# Fitting a nanobody to a lysozyme inhibitor domain

How can one binder cover exposed hydrophobic side chains while satisfying the charged groups beside them? Burying a nonpolar surface is generally favorable, but burying a charge without a partner is costly. A mostly β-stranded site on the C-type lysozyme inhibitor domain-containing protein of *Rhodoplanes elegans* poses this problem.

Target sequence: MYITASAIVISLVVAAGAQEGQRLSCTGAMIEPTALAKTPQTIQVTVKSGNVSVDAGGKTTDARVVSNNTIQLKFEAGDLVGEYFHYTGQLFIIYPSGHLAQMTCSKK

Starting nanobody: QVQLQESGGGLVQPGGSLRLSCIASGRTQSLIIVGWFRQVPGKERTFVSGIFVPGDSIYYVNSVKGRFTISRDRAKNTVYLQMNSLKPEDTAVYYCAAFSVSLQRFYWGQGTQVTVSS

Folding the sequences together gives this model.
């Protein structure tokens, strides 16, 4: 006898942005601003406690969430800034050097 | 397919102000980031400020926050950089830049010189 009932009316709650624990698995390219070179890039982004963890090339950077709404997740760490657009699945990261990561992400 | 033309550079004293303009023409609908880089002789171009077009989200590097203001006029396809409280360290060639998502590349203007010197 299962009573799965009550519980969860729920909750097909539409989230107002990225949720705690949300992971983004991203692939794309690192683009050099003054060269015609692009380098394949893989990035993992995890949302946690008002921050995001950006894991790229074995290095992890903790960045502060600046905006988290239904349109975008925006974050920064020092001069590094990133913006993820929910409706296109695209992530852009501008590095202090001027390099740009252009990524397409899957929610996990 | 995109042309960028800067203007507004010049020579100013420390503490002075300049306003740079960048007019974009051609197939500008694919551009998702527009902004400014600068280059000191012998060094690589570095990011200064930019706008993400979809939401007009604005970014500055820390060294210019509070002194520089980026803005744009959509009707004129023009991006501005208001530079206040200029320092000798701001001396550089300033380049307008735009990034095309579909082509995965930057477009550049020819640059405009900004010199801050007493």
């Amino acid at each position: 006898m299962y009573i799965t009932a009550s519980a969860i009316v729920i909750s097909l709650v539409v989230a107002a942005g990225a949720q705690e624990g949300q992971r983004l698995s991203c692939t794309g390219a690192m683009i050099e601003p003054t060269a015609l070179a692009k380098t394949p890039q893989t990035i993992q982004v995890t949302v946690k406690s008002g921050n995001v963890s950006v894991d790229a090339g074995g290095k992890t950077t903790d960045a502060r969430v600046v905006s988290n709404n239904t349109i975008q997740l925006k974050f920064e760490a020092g001069d590094l800034v990133g913006e993820y657009f929910h409706y296109t699945g695209q992530l852009f990261i501008i590095y202090p050097s001027g390099h740009l990561a252009q990524m397409t992400c899957s929610k996990k | 397919q995109v042309q960028l033309q800067e203007s507004g550079g010049g020579l100013v004293q420390p503490g002075g102000s300049l306003r740079l303009s960048c007019i974009a023409s051609g197939r500008t609908q694919s551009l998702i980031i527009v902004g400014w880089f600068r280059q000191v002789p012998g060094k690589e171009r570095t990011f200064v400020s930019g706008i993400f077009v979809p939401g007009d989200s604005i970014y500055y590097v820390n060294s210019v926050k509070g002194r520089f203001t980026i803005s744009r006029d959509r009707a004129k396809n023009t991006v501005y950089l208001q530079m206040n409280s200029l320092k000798p360290e701001d001396t550089a060639v300033y380049y307008c830049a735009a990034f095309s998502v579909s082509l995965q590349r930057f477009y550049w203007g020819q640059g405009t010189q900004v010199t801050v010197s007493s």

Every complex here is a computed model, and every outcome is a prediction rather than a measurement. Numbering is sequential along each chain and follows no antibody scheme.

The nanobody meets the site with its three variable loops (CDRs) and part of its framework. Each candidate changes the binder and is compared with the incumbent, the best design so far.

## 1. Positions 59 and 106

Changing Tyr59 to Trp in CDR2 and Phe106 to Asn in CDR3 has a negative predicted effect. Trp59 rests against target Glu76 and Val81 but loses tyrosine's hydrogen bond to Glu83. Asn106 only grazes target Ile31, where phenylalanine covered Ile31, Pro33 and Leu100. Either loss could be responsible.

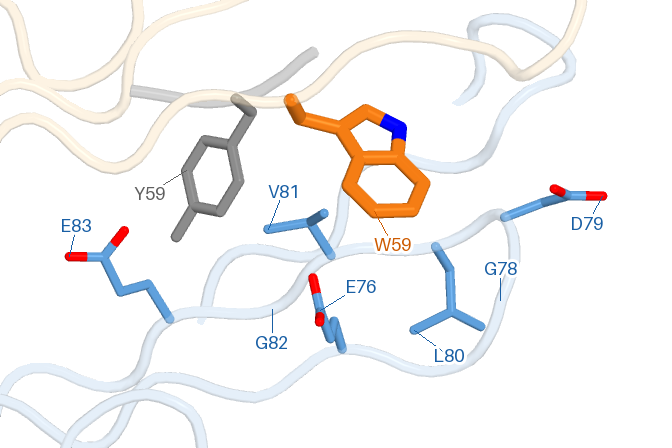
Tyr59 to Trp near target Glu76, Val81 and Glu83, with the old side chain gray, the new one orange and target residues blue. Throughout, dashed lines are the polar contacts of just the one model drawn; the text goes by what most predictions agree on, which may be fewer bonds.

## 2. Positions 59 and 99

With Tyr59 to Thr and, in CDR3, Phe99 to Arg, the candidate underperforms badly in silico. No reliable binding arrangement emerges, so explanations are tentative. Phe99 lay against target Ile31, Leu100 and Gln102, a largely nonpolar setting that probably suits a charge poorly.

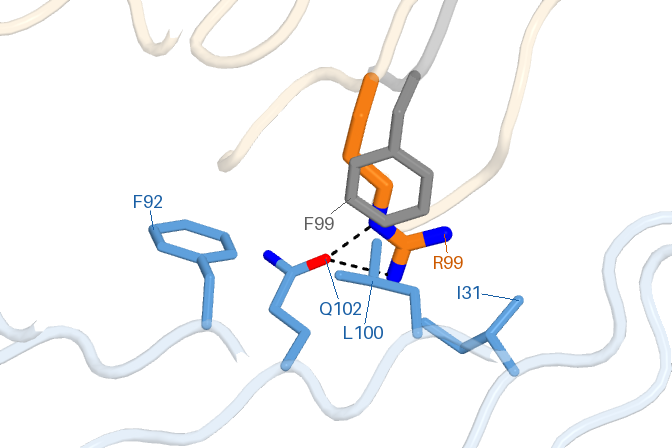
Phe99 to Arg near target Ile31, Leu100 and Gln102.

## 3. Positions 54 and 59

Pro54 to Arg and Tyr59 to Asp, both in CDR2, give a negative predicted effect. The binder's placement is again uncertain. Proline sat against target Phe85, and aspartate might be repelled by target Glu83, tyrosine's former partner.

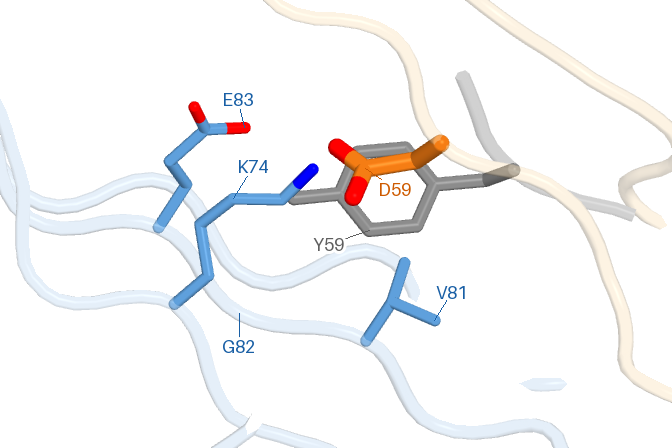
Tyr59 to Asp near target Lys74, Val81 and Glu83.

## 4. Positions 58 and 101

Ile58 to Thr in CDR2 and Val101 to Gln in CDR3 leave the prediction essentially unchanged. Thr58 gains a backbone hydrogen bond to target Lys74. Gln101 merely brushes target Gln90 and Gln102, giving up valine's packing on Phe92 and its backbone bond to Gln102. Gains and losses may cancel, and the starting design stays.

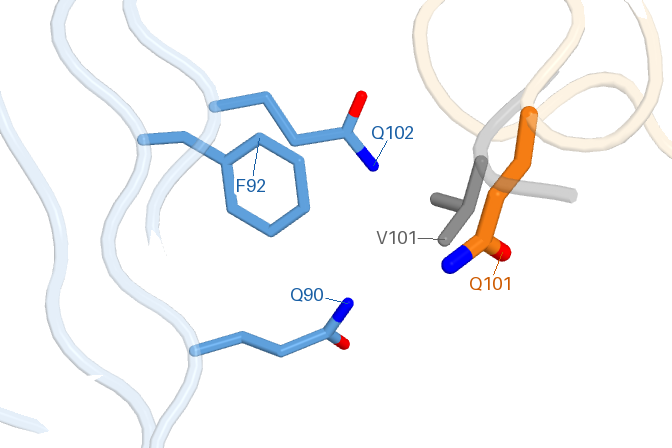
Val101 to Gln near target Gln90, Phe92 and Gln102.

## 5. Positions 99 and 100

Phe99 to Tyr with Ser100 to Asp, both in CDR3, outperforms the incumbent in silico. Tyrosine preserves the ring's contacts and adds a hydrogen bond to target Gln102, while the backbone of binder Ile58 now bonds to target Lys74. Position 100 has no persistent contact before or after, so the hydroxyl is a plausible, though unisolated, cause. Both changes carry forward.

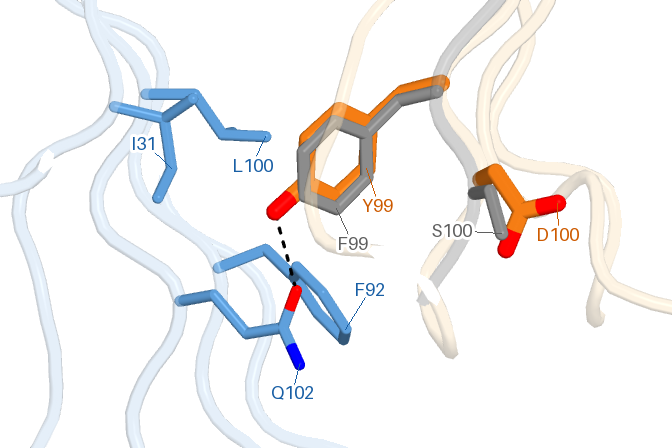
Phe99 to Tyr and Ser100 to Asp near target Ile31, Leu100 and Gln102.

## 6. Positions 58 and 99

For Ile58 to Val with Tyr99 to Leu, the predicted effect is negative. Leu99 touches target Phe92 and Leu100 but no longer reaches Ile31 or Gln102. Binder residues 57 and 58 also lose their hydrogen bonds to target Lys74. Hydrophobicity alone may be insufficient at position 99.

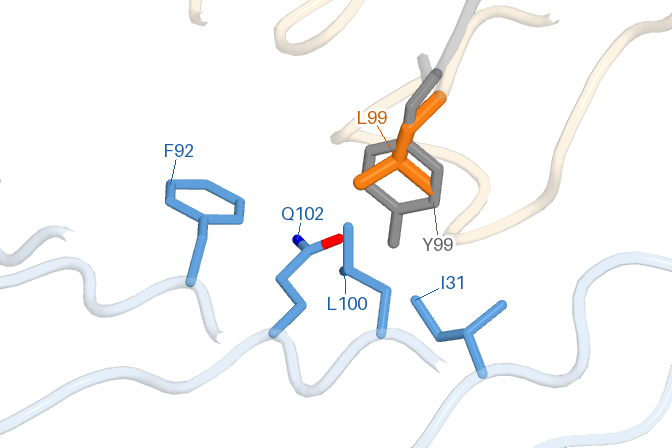
Tyr99 to Leu near target Ile31, Phe92, Leu100 and Gln102.

## 7. Positions 99 and 101

A candidate carrying Tyr99 to Phe and Val101 to Glu underperforms by a wide margin in silico. Both positions lose their hydrogen bonds to target Gln102. Glu101 bonds to target Gln90 but leaves Phe92. The drop exceeds the gain that accompanied Tyr99, suggesting that the new negative charge also costs something.

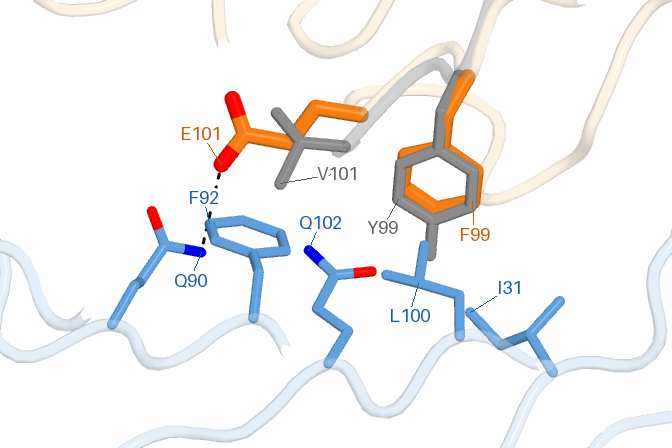
Tyr99 to Phe and Val101 to Glu near target Gln90, Phe92 and Gln102.

## 8. Positions 52 and 57

In CDR2, Phe52 to Leu and Ser57 to Thr have a strongly negative predicted effect. Phenylalanine spanned target Glu83, Phe85, Phe92 and Ile94, whereas leucine reaches only Glu83, apparently too small to cover the hydrophobic patch. Thr57 keeps serine's hydrogen bond to target Glu83 but drops the one to Lys74.

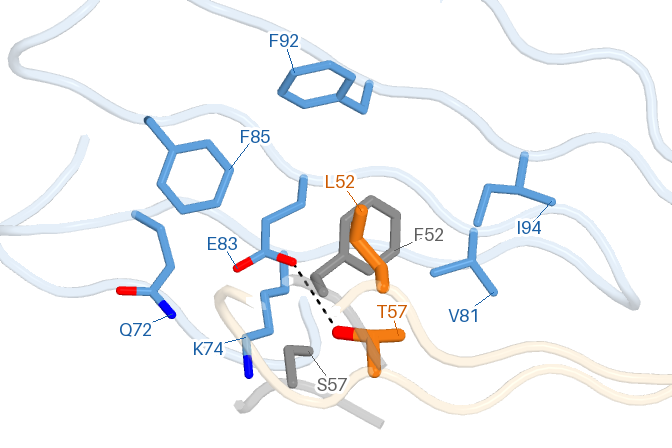
Phe52 to Leu and Ser57 to Thr near target Lys74, Glu83, Phe85, Phe92 and Ile94.

## 9. Positions 101 and 103

Val101 to Ile and Leu103 to Asp, in CDR3, markedly underperform in silico. Ile101 stays against target Phe92 but lacks the backbone bond to Gln102, and binder Ser57 loses its bond to target Lys74. Asp103, like leucine, scarcely meets target Lys38. These modest shifts do not readily explain so large a drop.

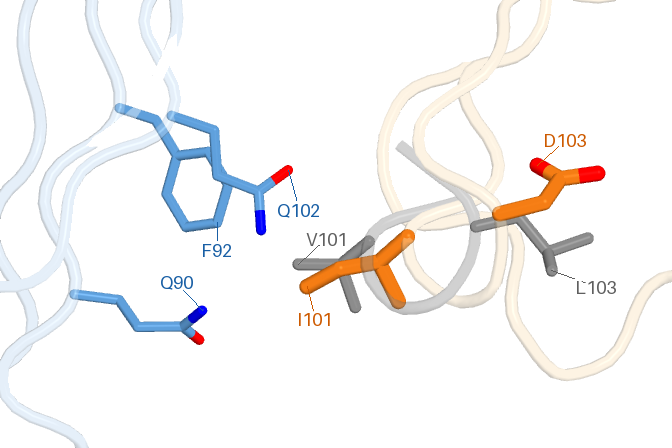
Val101 to Ile and Leu103 to Asp near target Gln90, Phe92 and Gln102.

## 10. Positions 57 and 59

The predicted effect of Ser57 to His with Tyr59 to Arg is sharply negative. His57 bonds to target Gln72 and Lys74, abandoning Glu83. Arg59 forms a salt bridge with that glutamate and bonds to the target backbone, but brings its positive charge close to Lys74. Repulsion may outweigh the new attractions.

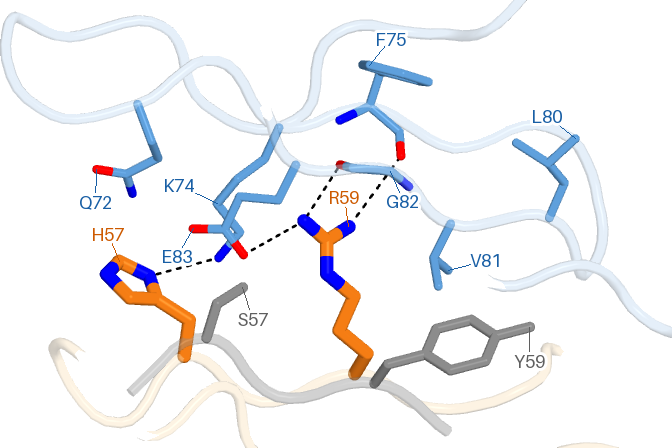
Tyr59 to Arg and Ser57 to His near target Gln72, Lys74 and Glu83.

## 11. Positions 57 and 103

Changing Ser57 to Tyr and Leu103 to Ile yields a candidate that underperforms in silico. Tyr57 leans on target Gln72 and Glu83 without either of serine's hydrogen bonds, and binder Phe52 loses contact with target Phe85. Position 103 contributes little contact either way, so bulk at 57 is the likelier problem.

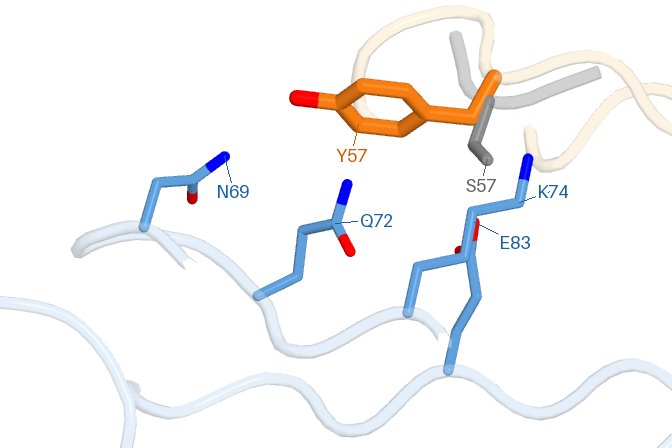
Ser57 to Tyr near target Gln72, Lys74 and Glu83.

## 12. Positions 31 and 101

Binder Leu31 to Ile, in CDR1, together with Val101 to Gln has a positive predicted effect. Neither residue at 31 touches the target consistently. Gln101 trades packing on target Phe92 for a hydrogen bond to Gln90 and retains the backbone bond to Gln102. It made neither bond in candidate 4, so its value seems to depend on the surrounding sequence. Both changes join the incumbent.

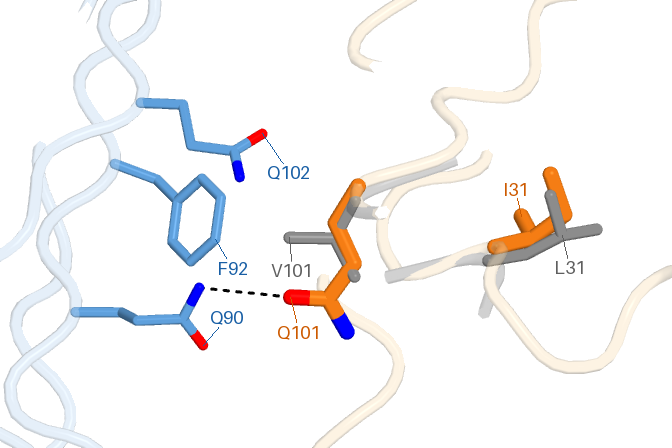
Val101 to Gln and Leu31 to Ile near target Gln90, Phe92 and Gln102.

## 13. Positions 101 and 105

Gln101 to Gly with Arg105 to Tyr, in CDR3, underperforms in silico. Glycine keeps the backbone bond to target Gln102 but has no side chain for Gln90. Tyr105 rests on target Leu36 as arginine did. Binder Glu44 also approaches target Glu32, so repulsion may add to the cost of the missing bond.

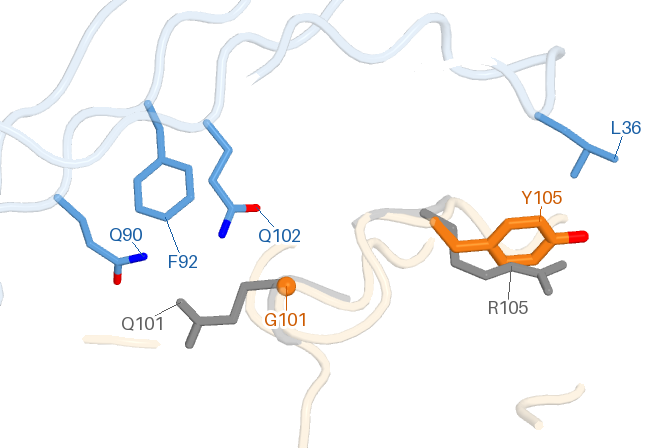
Gln101 to Gly and Arg105 to Tyr near target Leu36, Gln90 and Gln102.

## 14. Positions 55 and 58

With Gly55 to Ser and Ile58 to Thr in CDR2, the predicted effect is neutral. Ser55 adds a hydrogen bond to target Glu83, and Thr58 maintains the backbone bond to target Lys74. An extra bond need not pay, perhaps because both partners must shed water. Neither change is retained.

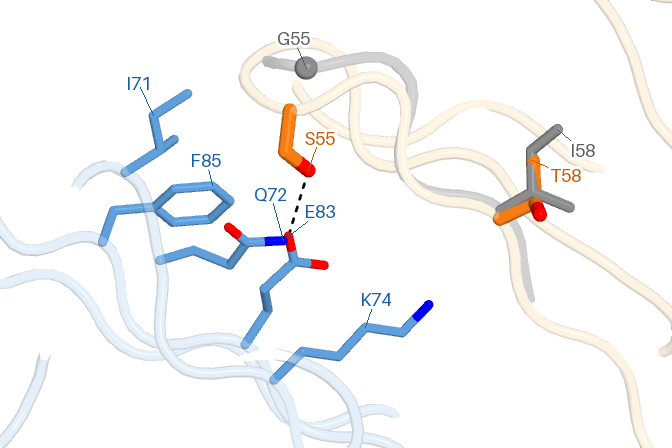
Gly55 to Ser and Ile58 to Thr near target Lys74, Glu83 and Phe85.

## 15. Positions 55 and 59

Gly55 to Ser paired with Tyr59 to Phe outperforms the incumbent in silico. Phe59 gives up tyrosine's bonds to target Glu83 and the Gly82 backbone, and its ring now lies against Val81 and Ile94 rather than Val81 and Lys74. Ser55 bonds to target Glu83 and touches Phe85. Since serine brought no gain in candidate 14, the benefit may come from phenylalanine or from the pairing, with serine taking over the polar role. Both changes are kept.

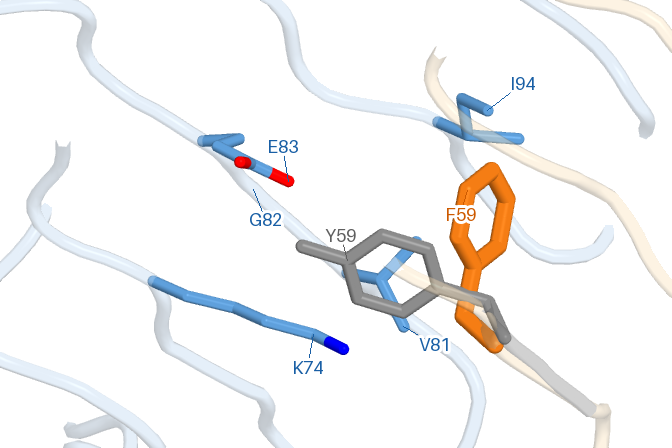
Tyr59 to Phe near target Val81, Glu83 and Ile94.

## 16. Positions 52 and 57

Phe52 to Glu and Ser57 to His produce a strongly negative predicted effect. Modeling finds no dependable pose. In the incumbent's arrangement, glutamate would put a charge against the target's hydrophobic patch and beside Glu83, which is presumably unfavorable.

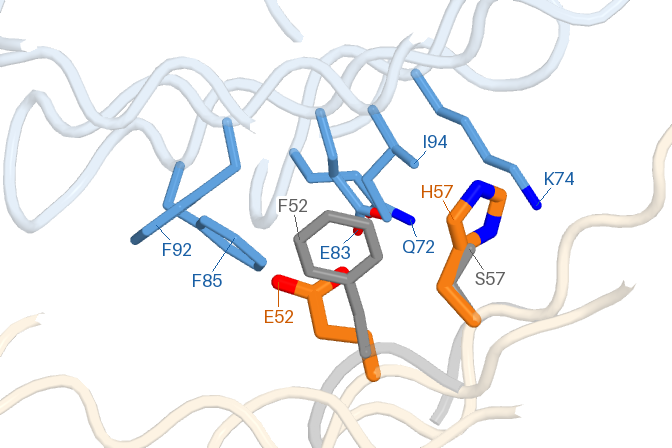
Phe52 to Glu and Ser57 to His, laid onto the incumbent's pose, near target Lys74, Glu83, Phe85 and Phe92.

## 17. Positions 55 and 57

The candidate with Ser55 to Leu and Ser57 to Thr underperforms in silico. Leu55 contacts target Ile71, Gln72 and Phe85 but cannot bond to Glu83, and Thr57 again lacks the bond to target Lys74. Binder Phe47 also loses its backbone bond to target Pro96. Added packing apparently fails to repay these losses.

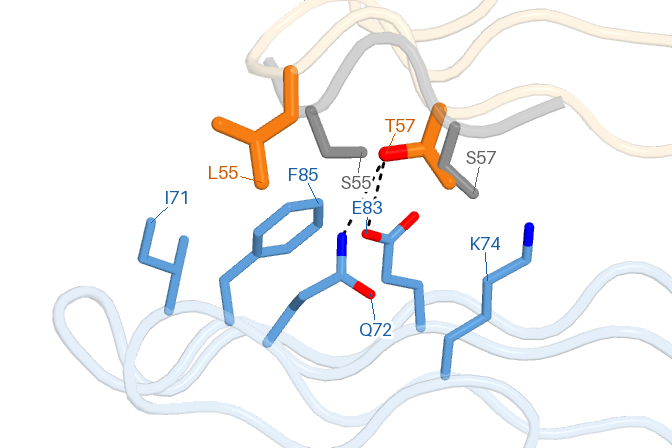
Ser55 to Leu and Ser57 to Thr near target Gln72, Lys74, Glu83 and Phe85.

## What the target asks of a binder

Candidate 15 is the best overall and far outperforms the start in silico, with a confidently modeled interface. It carries Leu31 to Ile, Gly55 to Ser, Tyr59 to Phe, Phe99 to Tyr, Ser100 to Asp and Val101 to Gln.

Final sequence: QVQLQESGGGLVQPGGSLRLSCIASGRTQSIIIVGWFRQVPGKERTFVSGIFVPSDSIFYVNSVKGRFTISRDRAKNTVYLQMNSLKPEDTAVYYCAAYDQSLQRFYWGQGTQVTVSS

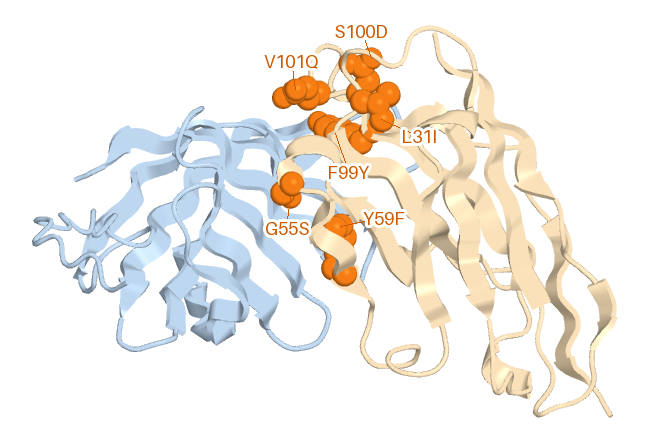
The final complex, with the target pale blue, the binder pale orange and side chains that differ from the start as orange spheres.

Changes always came in pairs, so preferences at single positions are inferences. The predictions favor aromatic rings over the target's hydrophobic surfaces: binder Phe52 on Phe85, Phe92 and Ile94, binder Phe59 on Val81 and Ile94, and binder Tyr99 and Phe106 on Ile31 and Leu100. Framework residues Phe47 and Trp108, never varied, extend this cover to target Ile94 and Pro33.

For the polar groups, the predictions favor uncharged hydrogen-bonding partners. Binder Ser57 bridges target Lys74 and Glu83, with Ser55 also serving Glu83. The binder's Tyr99 hydroxyl and Gln101 backbone engage target Gln102, while the Gln101 side chain reaches Gln90.

They disfavor losing the rings at binder positions 52, 59, 99 and 106, enlarging Ser57, and placing charges at 52, 59, 99 or 101, even where the charged side chain finds a partner.